# Fitting a minibinder to a helical patch on a decarboxylase

This site on 2-oxo-4-hydroxy-4-carboxy-5-ureidoimidazoline decarboxylase posed a problem of mixed chemistry. Alanines, prolines, a leucine and a tryptophan offered nonpolar surface, while glutamates, a lysine and arginines lay close by. A binder had to cover the former without stripping the latter of water or polar partners.

Target sequence: MTLDEFNLAPPETAAAMLLACAAIPEWSWDIIAARPFASADSLIEYAGALALRWRAKQVSNALARHPRIGERPVGHGADAGHSRREQSAVDPADARLAADLLEGNRRYEQRFGQVFLIHAAGRGGHDILARLRQRLEHSPEQEQRETALQLRKIALSRLQQELAPC

Starting minibinder, 84 residues: SPPTPEEIVIRMKLLLLAIFLGKEILELARSPEVKARARELMQEFFEAFNADGGDIEGQKEVVEELKELKKKADSEYAASKAAQ

Co-folded model of the target and the binder:
Amino acid sequence: MTLDEFNLAPPETAAAMLLACAAIPEWSWDIIAARPFASADSLIEYAGALALRWRAKQVSNALARHPRIGERPVGHGADAGHSRREQSAVDPADARLAADLLEGNRRYEQRFGQVFLIHAAGRGGHDILARLRQRLEHSPEQEQRETALQLRKIALSRLQQELAPC
Amino acid sequence: SPPTPEEIVIRMKLLLLAIFLGKEILELARSPEVKARARELMQEFFEAFNADGGDIEGQKEVVEELKELKKKADSEYAASKAAQ
């Protein structure tokens, strides 16, 4: 979707795209209310500023819909497309890494009651595993803050992809 | 427990409809009272959407209230257009 198309889209069409970036309805509502944007950069900057104010409940609800790292996403929508690209750092042929990530995800969910979330662009699978193991040592409060920052990074990366020229 | 695929579809449809109705009401309404009620209903919708289990019945109830409020916003818009 181009910036001009986003600015002119019906609110529900714009909302569907934004919800694929992060499933936080208030965020989509506030971004749409600020249309039109003069540039893609101004849209991303505004969306990012709003995301710094996400509340823990909003983040936890969005996580309930997020696939785990190392699990194969299903479906054909924009949300599934984003998830497949974000999983590309994990080579399924590396069975030891895949097993370690699966076990790490299970331990993480047992400890924190949520899926492990990380913006994986530019990270190798072993780097992701090391980060998962480090974050298992966080307090619940530290991990809540880290999770919110990672969701923000993911959402803005997805938004940039949705607005990228063909 | 996570929502089923069917629940995800229903909640998304209700959310997109609520966003459409909320934005339409705020565009068309002229009175502060209708605009304030629309913002209140949108907040109630988001609370229902964010509730544990997703409170689909609460979302449906708010959508029905938004539909009724839109009728009032449409009347205000028509009256304001006739006065111009």
């Amino acid at each position: 979707m181009t910036l001009d198309e986003f600015n002119l889209a019906p609110p529900e069409t714009a909302a569907a795209m934004l919800l694929a970036c992060a499933a936080i309805p208030e965020w989509s509502w506030d971004i749409i209310a600020a249309r039109p944007f003069a540039s893609a950069d101004s849209l991303i900057e505004y969306a990012g500023a709003l995301a710094l104010r996400w509340r823990a409940k909003q983040v936890s609800n969005a996580l309930a819909r997020h696939p785990r790292i190392g699990e194969r996403p299903v479906g054909h929508g924009a949300d599934a497309g984003h998830s497949r690209r974000e999983q590309s750092a994990v080579d399924p042929a590396d069975a030891r890494l895949a097993a370690d990530l699966l076990e790490g995800n299970r331990r993480y969910e047992q400890r924190f009651g949520q899926v492990f979330l990380i913006h994986a662009a530019g990270r190798g699978g072993h780097d992701i595993l090391a980060r998962l193991r480090q974050r298992l040592e966080h307090s619940p409060e530290q991990e809540q803050r880290e999770t919110a920052l990672q969701l923000r990074k993911i959402a803005l990366s997805r938004l940039q992809q949705e607005l990228a020229p063909c | 427990s996570p929502p089923t695929p069917e629940e995800i579809v229903i909640r998304m449809k209700l959310l997109l409809l609520a966003i459409f109705l909320g934005k339409e009401i705020l565009e068309l309404a002229r009175s502060p009272e209708v605009k304030a009620r629309a913002r209140e209903l949108m907040q109630e919708f988001f609370e229902a959407f964010n509730a544990d289990g997703g409170d689909i019945e609460g979302q449906k109830e708010v959508v029905e209230e938004l539909k009724e409020l839109k009728k009032k916003a449409d009347s205000e818009y028509a009256a304001s257009k006739a006065a111009q």

Each mutant was made from the best design so far, called the template, and compared with it. All structures and binding outcomes here were computed predictions rather than measurements.

## F49W

With F49W, predicted affinity was much higher. Both the old and new rings, on the binder's second helix, rested against target Pro25. The broader indole may have covered the proline better, though the unchanged partner left the size of the gain unexplained. This mutant became the template.

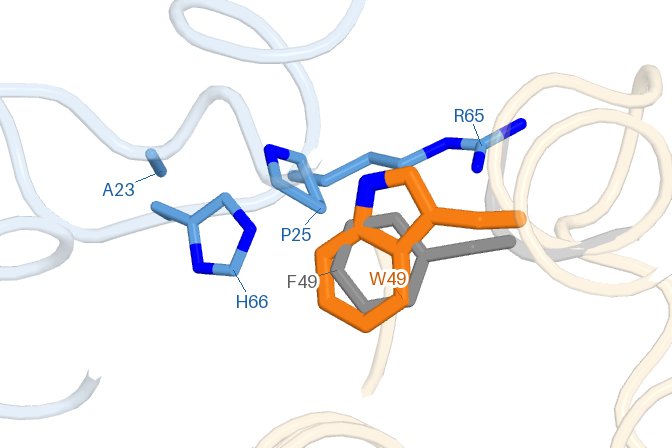
F49W, with the old side chain gray, the new one orange, and target Ala23, Pro25, Arg65 and His66 blue. Dashes in these pictures mark polar contacts in a single prediction; the discussion ignores those that don't recur across predictions.

## R11D

R11D left predicted affinity about the same. Arg11, on the binder's first helix, had sat near the like charge of target Arg65. Aspartate removed that potential repulsion but found no lasting partner, and the template was kept.

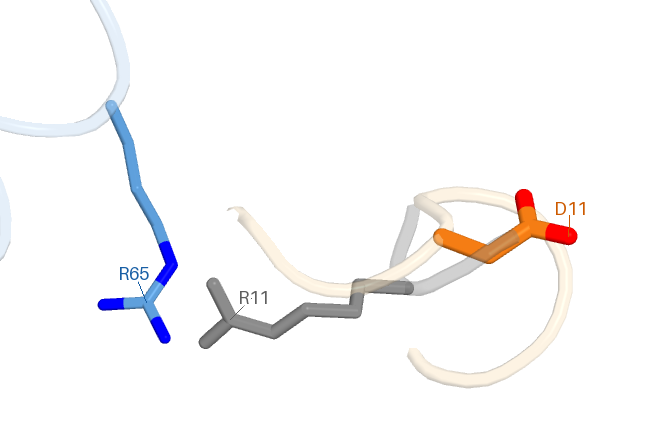
R11D beside target Arg65.

## G22L, W49Y and G53D

Together, G22L, W49Y and G53D were expected to hurt badly. In the template, Gly22 grazed target Trp29, Trp49 covered target Pro25, and loop residue Gly53 had no stable partner. The mutant could not be placed reliably, so no single cause emerged, and it was dropped.

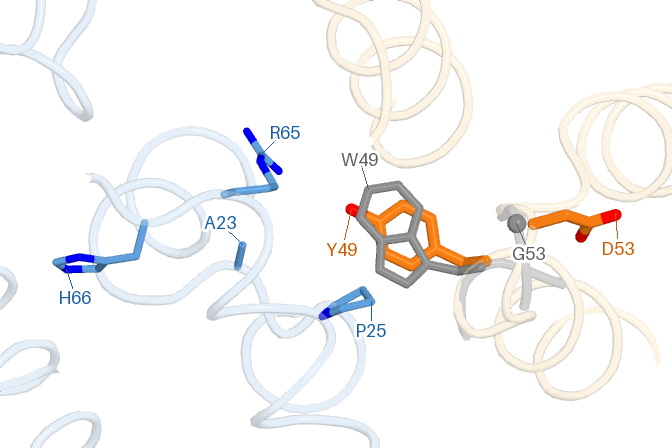
W49Y and G53D with target Ala23, Pro25, Arg65 and His66.

## K23I and W49F

Combining K23I with W49F made little predicted difference, and the template stayed. Binder Ile23 kept lysine's contacts with target Pro11, Trp29 and Ile32 and added Ala33, while binder Phe49 met target Pro25 and Arg65. Packing also shifted along the first helix, but the contacts did not explain why losing the tryptophan cost so little here.

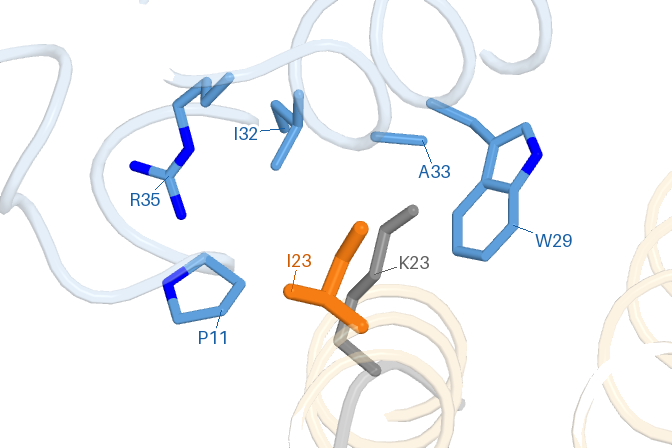
K23I among target Pro11, Trp29, Ile32 and Ala33.

## D52R and G54S

The loop substitutions D52R and G54S lowered predicted affinity and were discarded. Binder Asp52 had formed a salt bridge with target Lys57, whereas neither new residue held on to the target. Losing that charge pair was the likely cause, although serine could also have constrained the loop.

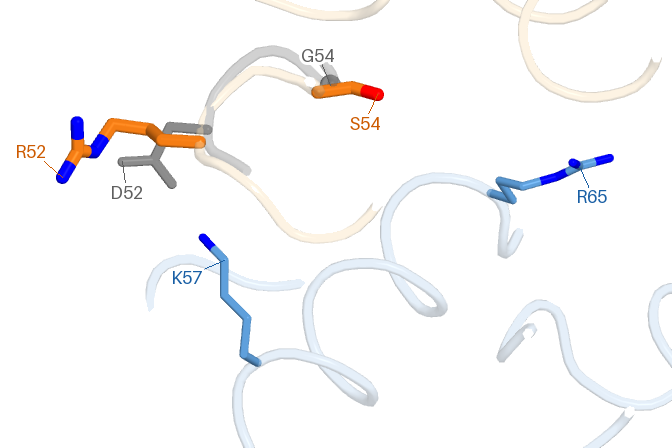
D52R and G54S with target Lys57 and Arg65.

## R11E and M42D

The R11E and M42D mutant was expected to be a far weaker binder and was set aside. Binder Glu11 gained a salt bridge to target Arg65, but Asp42, on the binder's second helix, put a charge where methionine had lain against target Trp29. Binder Leu26 also lost touch with that ring. The cost of burying a carboxylate plausibly outweighed the new bridge.

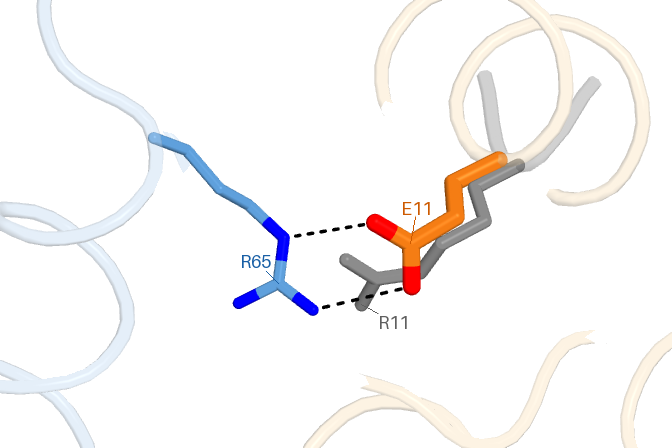
R11E next to target Arg65.

## P3W, N50Q and G53A

Predicted affinity fell steeply with P3W, N50Q and G53A, and none was kept. Of the original binder residues, only Asn50 had steady partners, hydrogen bonding to target Glu26 and Asn61. The longer glutamine may have spoiled that geometry, but the mutant's placement was too uncertain to tell.

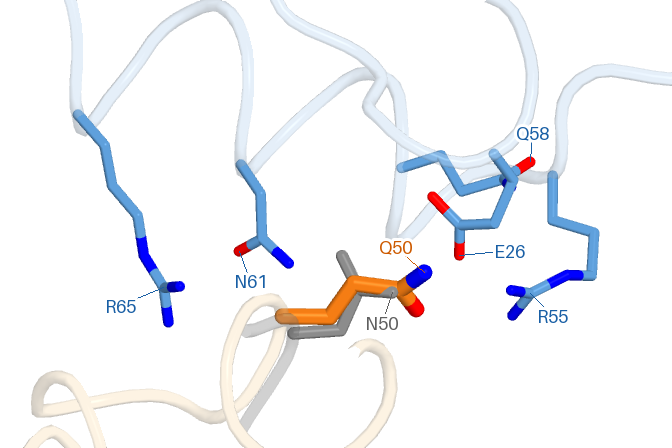
N50Q overlaid on the template's pose, near target Glu26, Gln58 and Asn61.

## L15A and F20G

The modelled interface improved with L15A and F20G, and both entered the template. Binder Ala15 kept leucine's contact with target Pro25 but lost Leu19, and binder Gly20 only brushed target Glu12, where phenylalanine had rested. Elsewhere, binder Pro3 reached target Ala64, and binder Ile8 and Met12 reached target Arg65, although binder Asn50 lost its bond to target Glu26. Less bulk may have let the first helix settle differently.

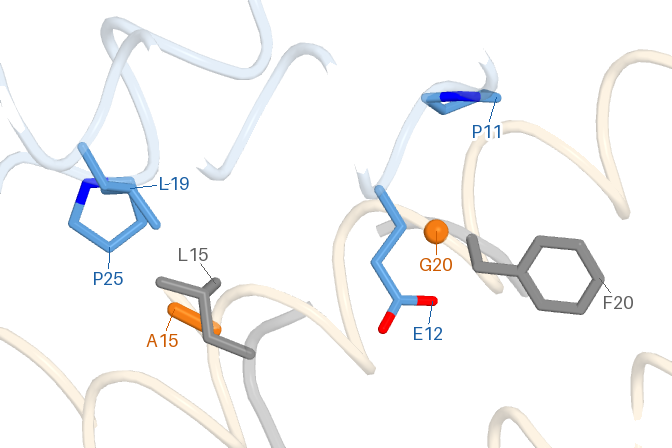
L15A and F20G facing target Pro11, Glu12, Leu19 and Pro25.

## I8V, I19L and N50H

I8V, I19L and N50H gave a much lower predicted affinity and were rejected. In the template, Ile8 touched target Arg65, Ile19 fitted among target Ala15, Pro25 and Trp29, and Asn50 bonded to target Asn61. Even conservative swaps alter shape, but without a trustworthy model of the complex the loss could not be traced.

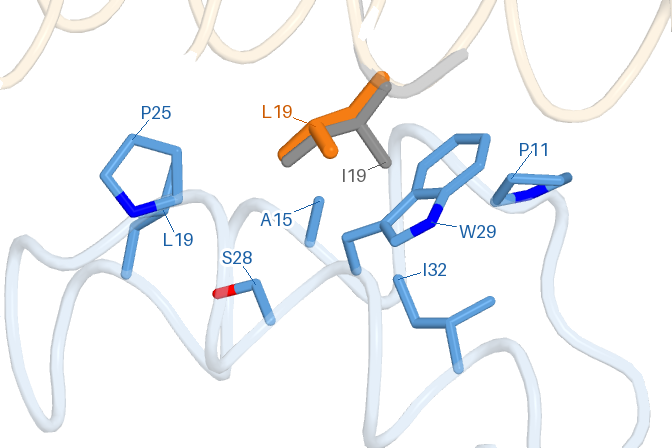
I19L superimposed on the template's pose, with target Ala15, Pro25 and Trp29.

## K23I, E27Q and Q43R

K23I, E27Q and Q43R were expected neither to help nor to hurt, so the template stood. Binder Ile23 kept lysine's neighbors but lost its hydrogen bond to the backbone of target Trp29. Binder Glu27 and Gln43 had only skimmed the target, and their replacements made no lasting contact.

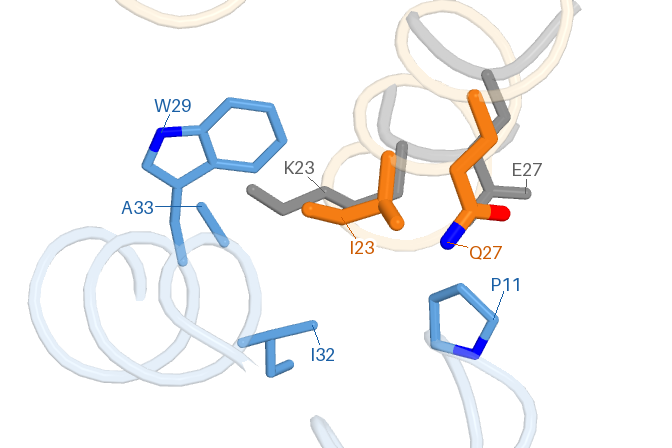
K23I and E27Q near target Pro11, Trp29, Ile32 and Ala33.

## K23I

Alone, K23I also left predicted affinity essentially level and was not adopted. Isoleucine covered target Pro11, Trp29, Ile32 and Ala33 as lysine had, and binder Asn50 regained its bond to target Glu26. This suggested that lysine's carbon chain mattered more than its charged tip.

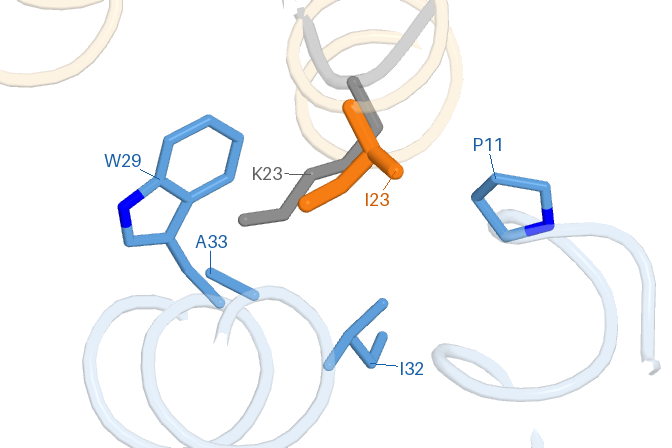
K23I against target Pro11, Trp29, Ile32 and Ala33.

## F46K

The modelled interface deteriorated severely with F46K, which was dropped. Phe46, on the binder's second helix, had spanned target Pro25, Glu26 and Trp29, and with lysine no dependable binding arrangement appeared. A flexible, charged chain apparently could not replace the flat ring, even with a glutamate nearby.

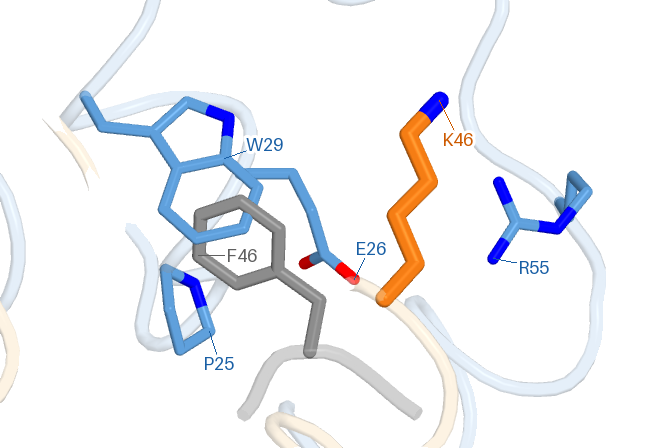
F46K with target Pro25, Glu26, Trp29 and Arg55.

## L16F and F46N

Pairing L16F with F46N was expected to give a far weaker binder, and the template remained. Binder Leu16 had contacted target Glu12, Ala15, Ala16 and Leu19, but the mutant's contacts could not be established. Losing the binder's Phe46 ring again was a plausible cause, though crowding at position 16 could have contributed.

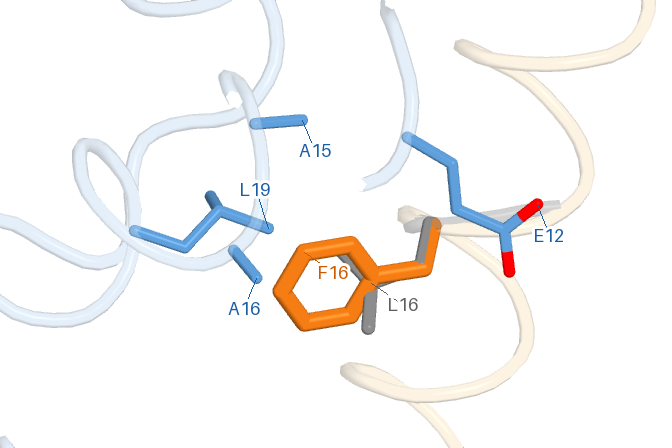
L16F laid over the template's pose, beside target Glu12, Ala15, Ala16 and Leu19.

## L16A, E27P and Q43R

Predicted affinity hardly moved with L16A, E27P and Q43R, so the template was unchanged. The new alanine touched only target Ala16, and the proline and arginine had no stable partners. New contacts from binder Ala15 to target Leu19 and binder Trp49 to target Ala23 may have offset the lost leucine.

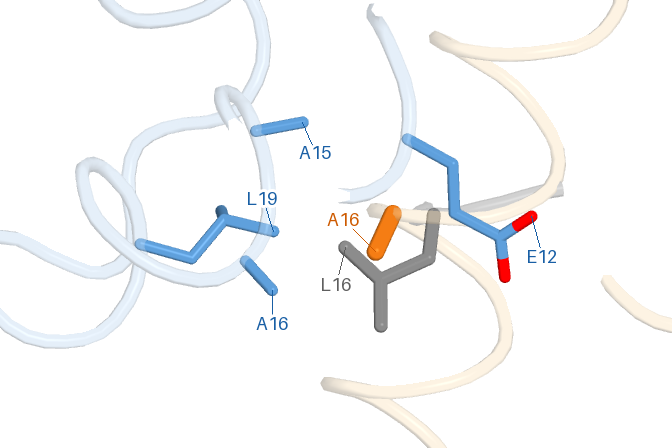
L16A opposite target Glu12, Ala15, Ala16 and Leu19.

## R11M, L16A and K23F

The mutant carrying R11M, L16A and K23F was expected to be a stronger binder and became the template. Binder Met11 lay against target Arg65, whereas arginine had only grazed target Asn61. Binder Phe23 gave up lysine's hydrogen bond and set a ring against target Pro11, Trp29, Ile32 and Ala33, while the new alanine again touched only target Ala16. Added nonpolar contact probably helped, but no substitution could be credited alone.

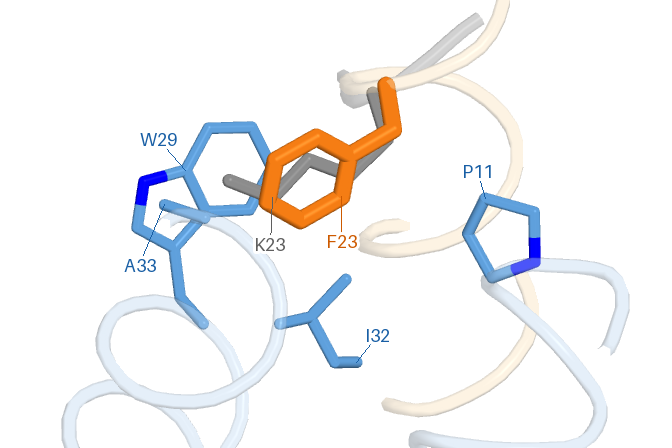
K23F amid target Pro11, Trp29, Ile32 and Ala33.

## F23W

F23W brought no clear change in predicted affinity, and phenylalanine stayed. Tryptophan touched the same residues and added a hydrogen bond to the backbone of target Trp29. As with lysine, that bond seemed worth little, perhaps because it merely replaced one to water.

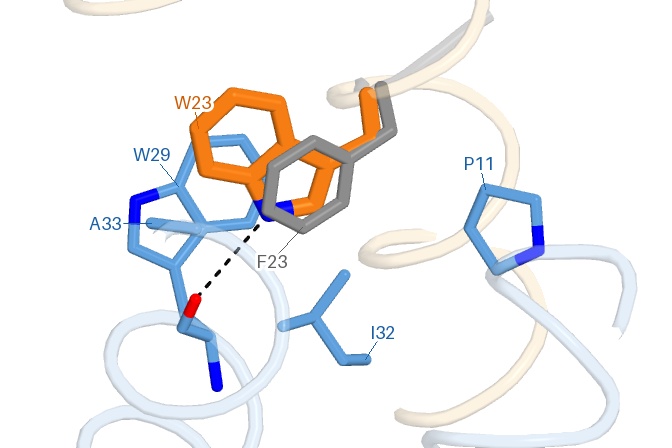
F23W alongside target Pro11, Trp29, Ile32 and Ala33.

## I19F and F23L

I19F with F23L was expected to hurt, and neither was retained. Binder Leu23 kept phenylalanine's partners, and binder Phe19 reached beyond isoleucine's to target Ser28 and Ile32. However, binder Ala15 lost target Leu19 and Pro25, suggesting that the larger residue at 19 propped the helix away.

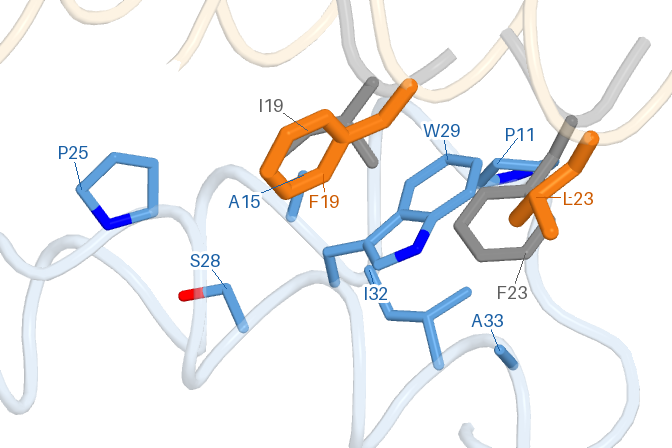
I19F and F23L with target Pro11, Pro25, Ser28, Trp29 and Ile32.

## I19W and W49Q

Predicted affinity was far lower with I19W and W49Q, which were discarded. No reliable complex emerged. Tryptophan may have overfilled the space of binder Ile19, while glutamine removed the ring that had covered target Ala23, Pro25 and Arg65.

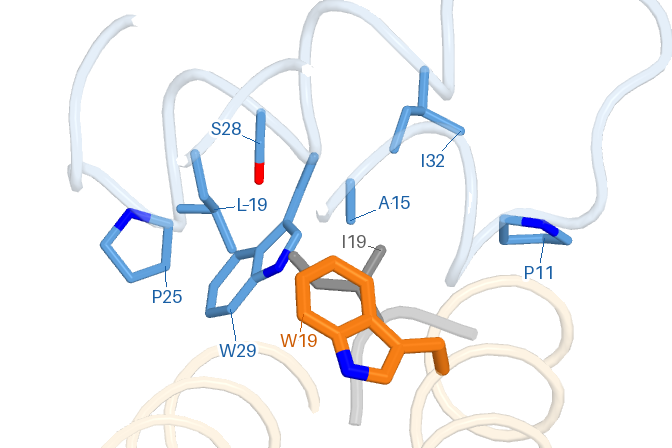
I19W placed on the template's pose, among target Ala15, Pro25 and Trp29.

## The final design

The best design carried R11M, L15A, L16A, F20G, K23F and F49W. Its interface was modelled confidently, and its predicted affinity was far higher than that of the start.

Final sequence: SPPTPEEIVIMMKLAALAIGLGFEILELARSPEVKARARELMQEFFEAWNADGGDIEGQKEVVEELKELKKKADSEYAASKAAQ

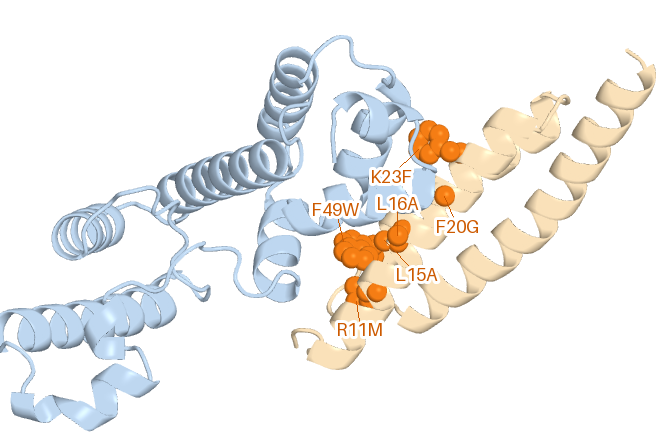
The final complex, with the target pale blue, the binder pale orange, and side chains differing from the start as orange spheres.

## What this target wanted from a binder

The predictions favored nonpolar cover for target Pro25 and Trp29, supplied by the binder's aromatic Phe46 and Trp49 and its aliphatic Ile19, Leu26 and Met42. Phe46 had the clearest support, since phenylalanine could stand in at 49 in one combination. Binder position 23 accepted several side chains with ample nonpolar surface, and small residues suited 15, 16 and 20. At the edge, the preferred design placed binder Met11 against target Arg65, binder Asn50 with target Glu26 and Asn61, and binder Asp52 with target Lys57.

The predictions argued against lysine at binder position 46. With less certainty, because these came with other substitutions, they also disfavored a charge at 42, a reversed charge at 52, a larger or differently branched residue at 19, and replacing Asn50.